Designing a nanobody against ribosomal protein bS6

The target is bS6, a protein of the small ribosomal subunit, here from Planctomycetota.

Target sequence: MAKVNTYETLFILDSNHYARDPGGVAKQLEELIAENGGEVQVSRMWMEQKLAYPIDKHQKGTYYLIYFSMEGPNLTQLARAFALAEPVIRELTIKLDPRLVEPILANARGEHFTGPAGAEGSDDESTESTDEAVAETADA

Starting nanobody sequence: QLQLVESGGGLVQAGGSMRLSCAASGTGLIVYMGWHRQAPGKQRELVAKIYLFGTFYDDSVKGRFTISRDNTKNTVYLQMNSLKVEDTAVYYCAALGFGYGASEYWGQGTQVTVSS

Computed backbone of the complex, before any changes:
Amino acid sequence: MAKVNTYETLFILDSNHYARDPGGVAKQLEELIAENGGEVQVSRMWMEQKLAYPIDKHQKGTYYLIYFSMEGPNLTQLARAFALAEPVIRELTIKLDPRLVEPILANARGEHFTGPAGAEGSDDESTESTDEAVAETADA
Amino acid sequence: QLQLVESGGGLVQAGGSMRLSCAASGTGLIVYMGWHRQAPGKQRELVAKIYLFGTFYDDSVKGRFTISRDNTKNTVYLQMNSLKVEDTAVYYCAALGFGYGASEYWGQGTQVTVSS
């Protein structure tokens, strides 16, 4: 009945917590998605960076990225679950445009629909290799 | 509070080019940025958006507009080439900052006028 959409959630995780148990933290987040009726498509660490400013006294964070499909009404309970998860400092979820789902998932997996180099020219291959990091100085 | 400041708008002849800039400042972490436009009497429409692993362009601007990002300045750009009179609008920068839920922040807009 409800439409299934693909979402991207970017997490800022406590780096010390993540470092002690990277697999367990990832599984915790993936299980929250599954328990709320979602299906994980891509789950990966994106980067560890010094935060542009301290968040809840954390000076750095681990950026973790999950793409998942889910019926839209389930997002509210999922967002609540993420907010209560101990390793999560911040999270942001966006809905992907259906036309971009496949190319984005392929890029996130490292498959080459529109990979970082030599891809069809929708954007920014050179900036992707230099700009994946979120740094305090924001230098590209 | 996240603040967005657009610049670069103005008057340009059809067929010309223009580059818009949107600088983000404030205490929020910015993840996604994009451009919207609104012509007089019309609804605001998405023009281009930059994601972590991709970009979106409205069909009316594909091949003519390019969105790019300069993380050293926390700035997004919209390079507009081959401008047409129908591109005339107020252009707004939007960004998602971290907060509970998906909250968008908006700039005040910059006027782009394309004359024939």

The site is a largely hydrophobic face of the target's strands, including L10, I12, W46, Y63, L65, L92 and I94, with charged E8, R44 and R90 among them. Helical residues L100, I104, N107 and A108 extend it. Numbering runs sequentially along each chain and follows no antibody scheme. All structures and binding effects described here are inferred by computation, not observed in experiments.

1. What happens when the binder takes G to S at position 28, F to E at position 53 and F to N at position 98? The glycine has no stable partner, position 53 rests on target L65, Y67, N107 and A108, and position 98 covers target L10, I12 and R90 through L92. Predicted binding is essentially unchanged, so the starting sequence remains the working design. The serine reaches target L51, Y53 and I55, and the glutamate forms a salt bridge with target R44 and a hydrogen bond with W46, while the asparagine only grazes target L92. Gains and losses may cancel.

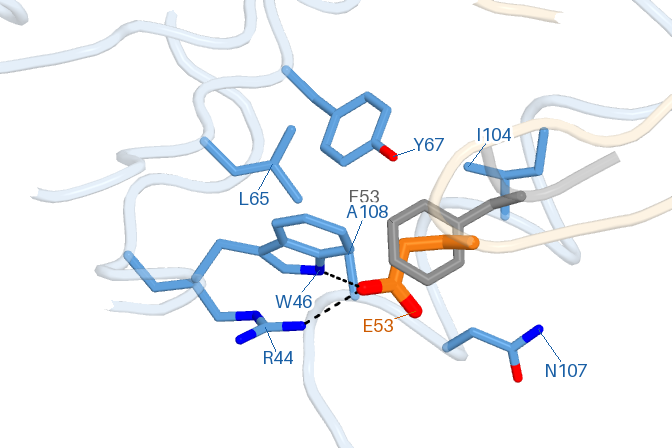
F to E at binder position 53, with the old side chain gray, the new one orange and target residues, including R44, W46 and N107, blue. The close-ups each come from a single predicted structure, whose polar contacts are dashed; only those that persist from model to model count as bonds in the text.

2. How does V to L at position 31 fare? This CDR1 valine sits against target L10 and L92. The variant ranks about the same and is not kept. The leucine contacts only target L10, and binder L52 loses its own contact with that residue as the pose shifts. The extra carbon seems to rearrange the packing without adding to it.

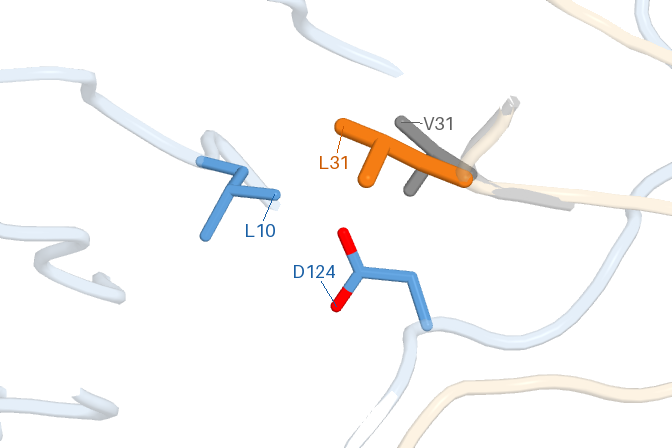
V to L at position 31 with target L10, the old binder overlaid on the new pose.

3. What comes of G to N at position 99, a CDR3 glycine with no lasting target contact? The predicted effect is neutral, and the glycine stays. The asparagine merely brushes target Y53 and R90, probably too lightly for its amide to contribute.

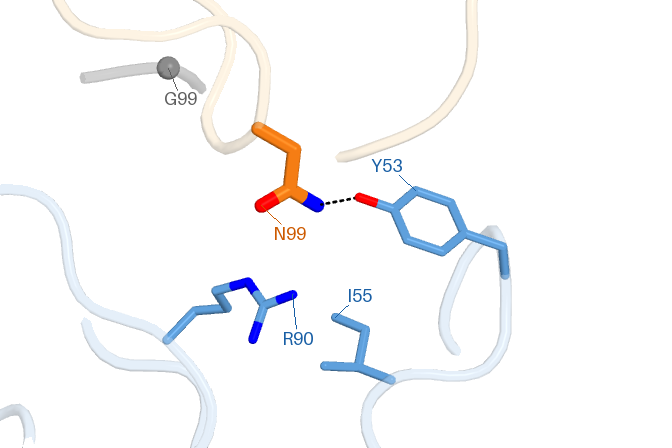
G to N at position 99 with target Y53, I55 and R90, the old binder overlaid on the new pose.

4. What does Y to G at position 51 do? This CDR2 tyrosine lies across target I94, L96, L100 and I104. Predicted binding is greatly reduced, and the change is dropped. No reliable pose emerges, so new contacts cannot be read. Removing the side chain probably leaves a gap over the hydrophobic patch where strand meets helix.

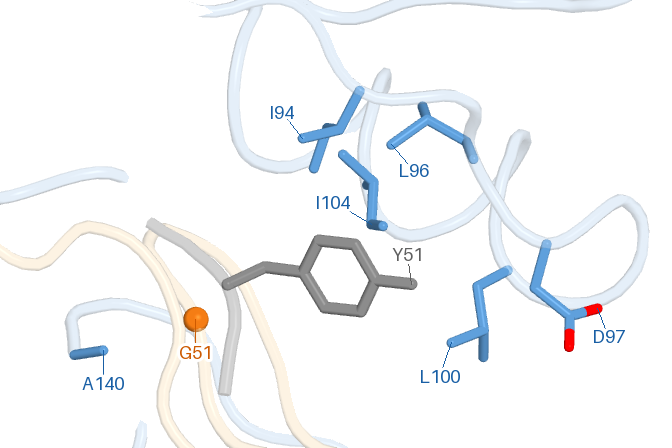
Y to G at position 51, with target I94, L96, L100 and I104.

5. How does the design respond to F to W at position 98? The CDR3 phenylalanine contacts target L10, I12, R90, E91 and L92. Predicted binding is improved, and the tryptophan enters the working design. It keeps those partners, adds target Y63 and makes a backbone hydrogen bond to target R90. The broader ring likely covers this part of the sheet more fully.

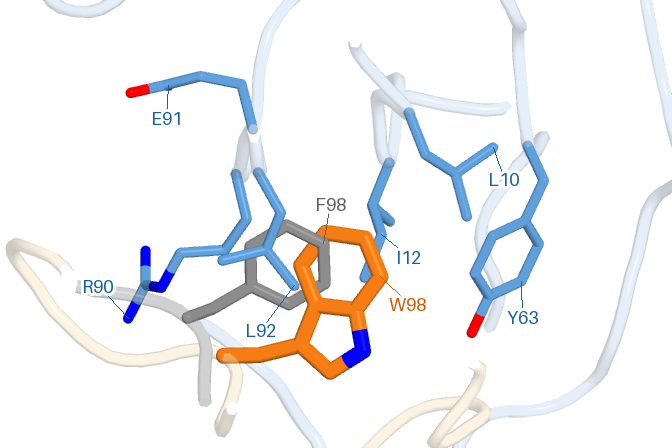
F to W at position 98, with target L10, I12, Y63, R90, E91 and L92.

6. What follows from L to K at position 29, Y to L at position 51 and L to Y at position 52? Position 29 touches target W46 and Y63, position 51 spans the patch from target I94 to I104, and position 52 meets target E8, L10, W46 and L65. The variant ranks far worse and is set aside. It has no dependable pose. A charge beside aromatic rings, shorter reach at 51 or crowding at 52 could each be responsible.

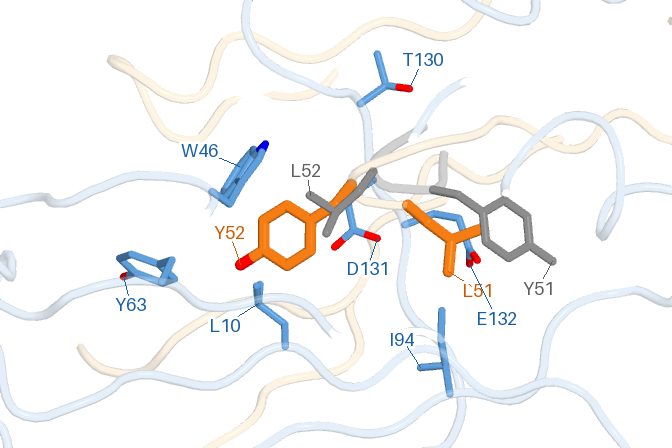
Y to L at position 51 and L to Y at position 52, overlaid on the earlier pose, with target L10, W46, Y63 and I94.

7. What about L to F at position 29, L to P at position 52 and F to I at position 56? The first leucine leans on target W46 and Y63, the second on target E8, L10, W46 and L65, and the phenylalanine on target L100. The predicted effect is positive, and all three changes carry forward. The new phenylalanine meets target M47 and Y63, the proline retains target E8, W46 and L65, and the isoleucine stays on target L100. In the shifted pose, binder F53 gains target R44 and W46, while binder W98 loses its backbone hydrogen bond. Compact, rigid proline may settle CDR2 against the sheet, but no single change can be credited.

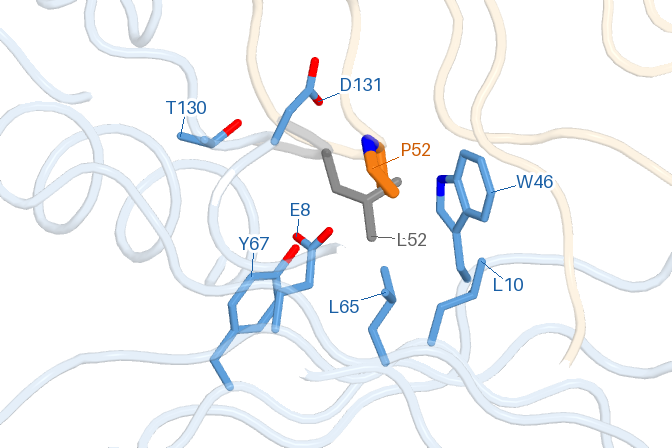
L to P at position 52, with target E8, L10, W46, L65 and Y67.

8. How do G to N at position 99, Y to W at position 100 and A to W at position 102 play out? In CDR3, these residues only skim the target, at T137 and A138, at A140, and at L92, respectively. Predicted binding is reduced, and none is kept. The binder adopts a different pose, with position 102 against target L92 and the other two lacking stable partners. The added bulk may push it into a less favorable fit, though the contacts alone do not explain the loss.

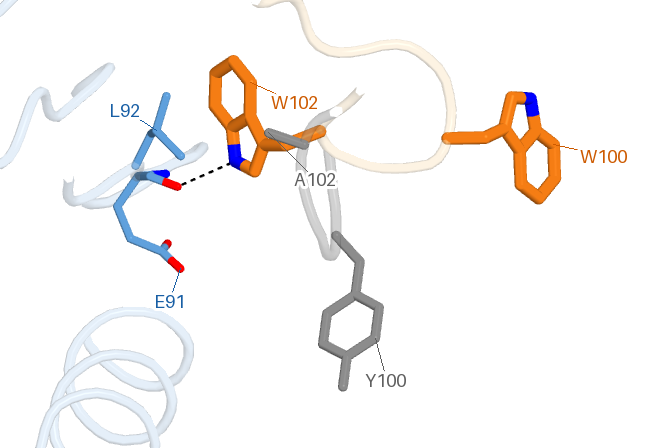
Y to W at position 100 and A to W at position 102 with target E91 and L92, the old binder overlaid on the new pose.

9. What is the effect of Y to M at position 32? This CDR1 tyrosine hydrogen bonds to target E8 and nestles against target L10, L92 and I94. The predicted effect is strongly negative, so the tyrosine stays. The variant cannot be placed with confidence. Methionine is hydrophobic but lacks both ring and hydroxyl, suggesting that flat packing, the hydrogen bond or both matter here.

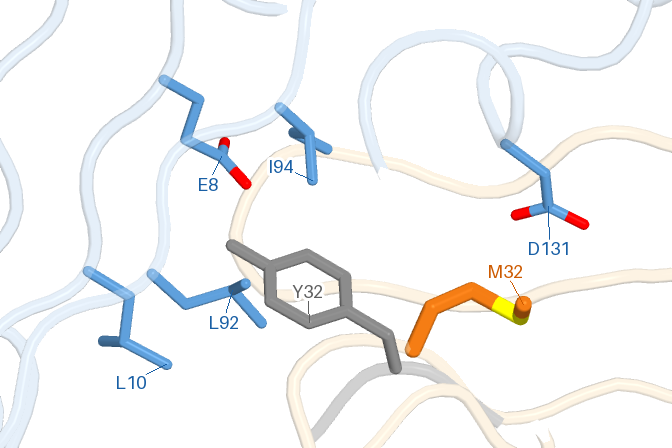
Y to M at position 32, overlaid on the earlier pose, with target E8, L10, L92 and I94.

10. Where does Y to R at position 51 lead? In the working design, the tyrosine contacts target I94 and L100. Predicted binding is about unchanged, and the arginine is not adopted. It forms a salt bridge with target E8 and lies against target I104. Among other shifts, binder F53 loses its backbone hydrogen bond to target N107, and binder D58 nears the like-charged target E128. A long side chain can apparently stand in for the ring, with these costs perhaps offsetting the salt bridge.

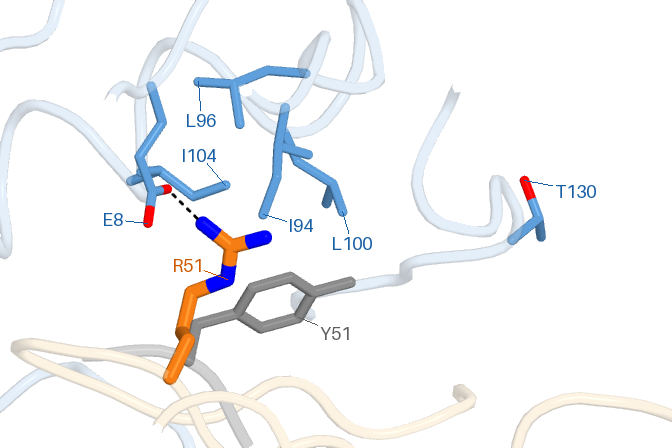
Y to R at position 51, with target E8, I94, L96, L100 and I104.

11. What results from Y to L at position 32, W to Y at position 98 and Y to A at position 100? Position 32 hydrogen bonds to target E8 and shares target L10 and L92 with the tryptophan, while position 100 just grazes target A140. Predicted binding is sharply reduced, and the working design stands. No trustworthy pose is found. Losing the tyrosine at 32 may be enough, given trial 9, though the smaller ring at 98 could add to the cost.

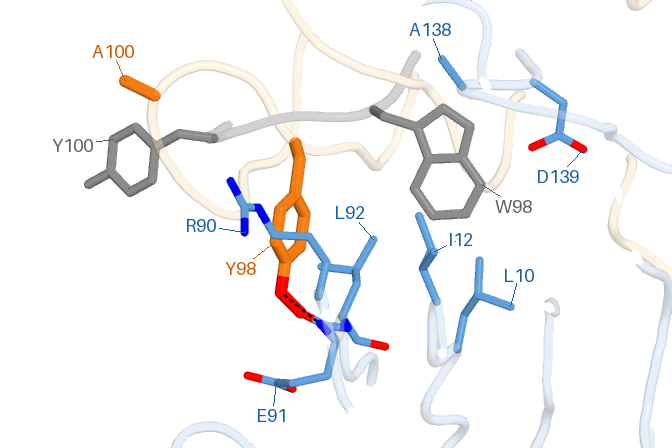
W to Y at position 98 and Y to A at position 100, with target L10, I12, R90 and L92.

12. How does the binder fare with V to Y at position 31, L to W at position 96 and A to T at position 102? The valine touches target L10 and W46, the leucine rests on target L92, and the alanine lightly meets that same residue. It ranks far worse, and the changes are discarded. Its pose is too uncertain to interpret. Two large rings may overfill the space against the sheet, but neither is tested alone.

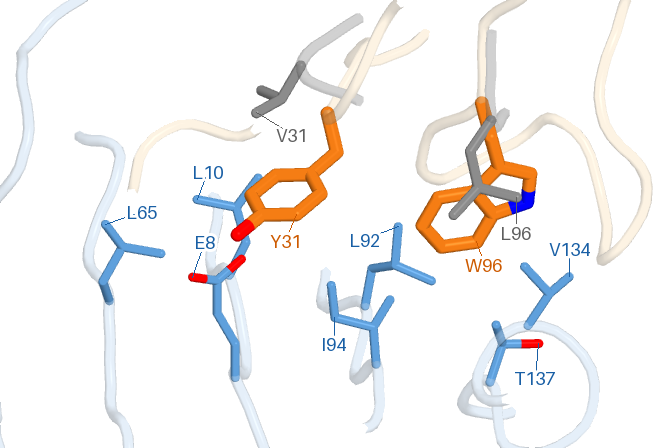
V to Y at position 31 and L to W at position 96, overlaid on the earlier pose, with target E8, L10, L92 and I94.

13. What does I to Y at position 56 bring? This CDR2 isoleucine sits against target L100. The variant ranks better and becomes the working design. The pose shifts, yet the tyrosine has the same partner, so the contacts do not explain the gain. A ring with a polar tip may suit this edge of the site.

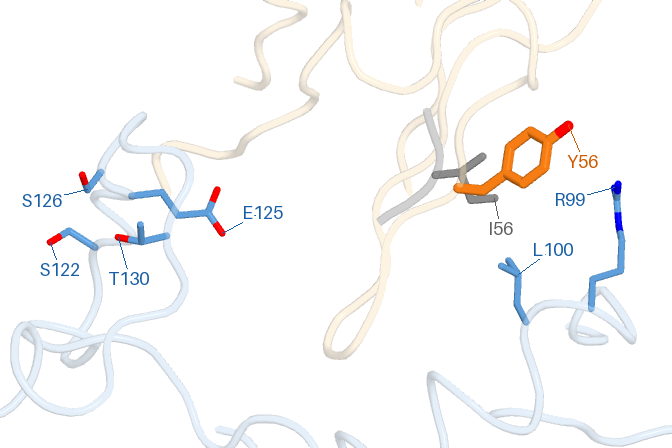
I to Y at position 56, with target R99 and L100.

14. What happens with T to V at position 27, G to P at position 28 and F to R at position 53? The threonine contacts target Y53, and the glycine brushes target A52 and Y53. The phenylalanine lies among target R44, W46, L65, N107 and A108, with a backbone hydrogen bond to N107. The predicted effect is negative, and nothing carries forward. The valine makes only faint contact, while the proline engages target L51, Y53 and I55 and forms a backbone hydrogen bond with target A52. The arginine touches target Y67, N107 and A108 but gives up R44, W46, L65 and the hydrogen bond. Those losses, perhaps with repulsion from target R44, may outweigh the proline's gains.

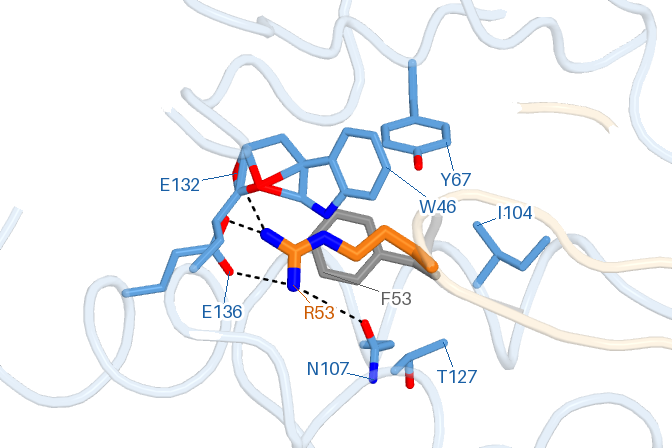
F to R at position 53, with target W46, Y67, I104 and N107.

15. What comes of G to S at position 26, Y to N at position 51 and F to Y at position 53? The glycine skims target Y53, the tyrosine covers target I94, L96, L100 and I104, and the phenylalanine links target R44, W46 and L65 with N107 and A108. Predicted binding is greatly reduced, and the changes are left behind. No pose is credible enough to show contacts. Short, polar asparagine at 51 is a plausible cause, in line with trial 4, although the other changes may contribute.

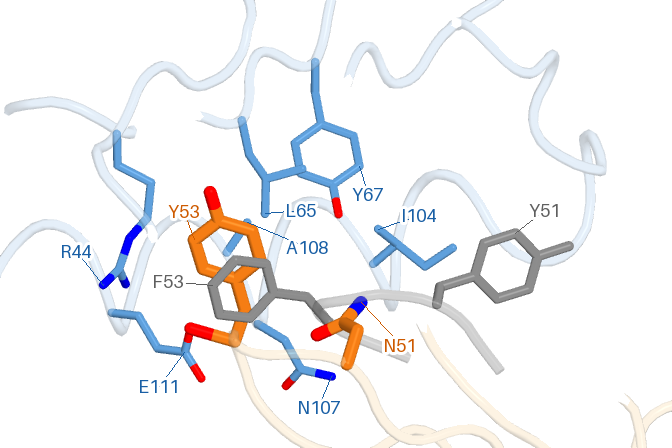
F to Y at position 53 and Y to N at position 51, with target R44, L65, Y67, I104 and N107.

The best design overall is the one from trial 13. Relative to the start, it carries L to F at position 29, L to P at position 52, F to Y at position 56 and F to W at position 98. It ranks far better than the starting nanobody, and its interface is predicted with moderate confidence.

Final nanobody sequence: QLQLVESGGGLVQAGGSMRLSCAASGTGFIVYMGWHRQAPGKQRELVAKIYPFGTYYDDSVKGRFTISRDNTKNTVYLQMNSLKVEDTAVYYCAALGWGYGASEYWGQGTQVTVSS

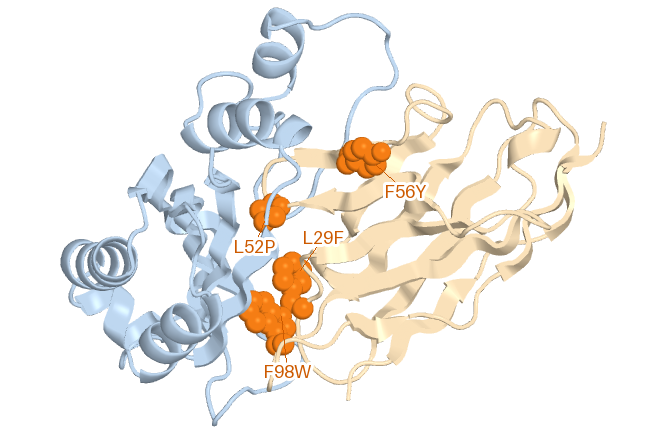
The final complex, with the target pale blue, the binder pale orange and side chains that differ from the start as orange spheres.

Against this target, the predictions favor aromatic side chains spread over the hydrophobic sheet and adjoining helix. Binder Y32 pairs ring packing with a hydrogen bond to target E8, and binder W98 covers target L10, I12, Y63 and L92. Position 51 appears to need reach toward target I104, which tyrosine or arginine supplies. Binder F53 bridges sheet and helix, and tyrosine is preferred to isoleucine at 56, beside target L100. Binder F29 and P52, near target W46, are supported only as part of a combined change.

The predictions disfavor short side chains at 51 and aliphatic replacements at 32. With less certainty, because these changes come in groups, they also argue against arginine at 53 and against large rings at 31, 52, 96 and 102.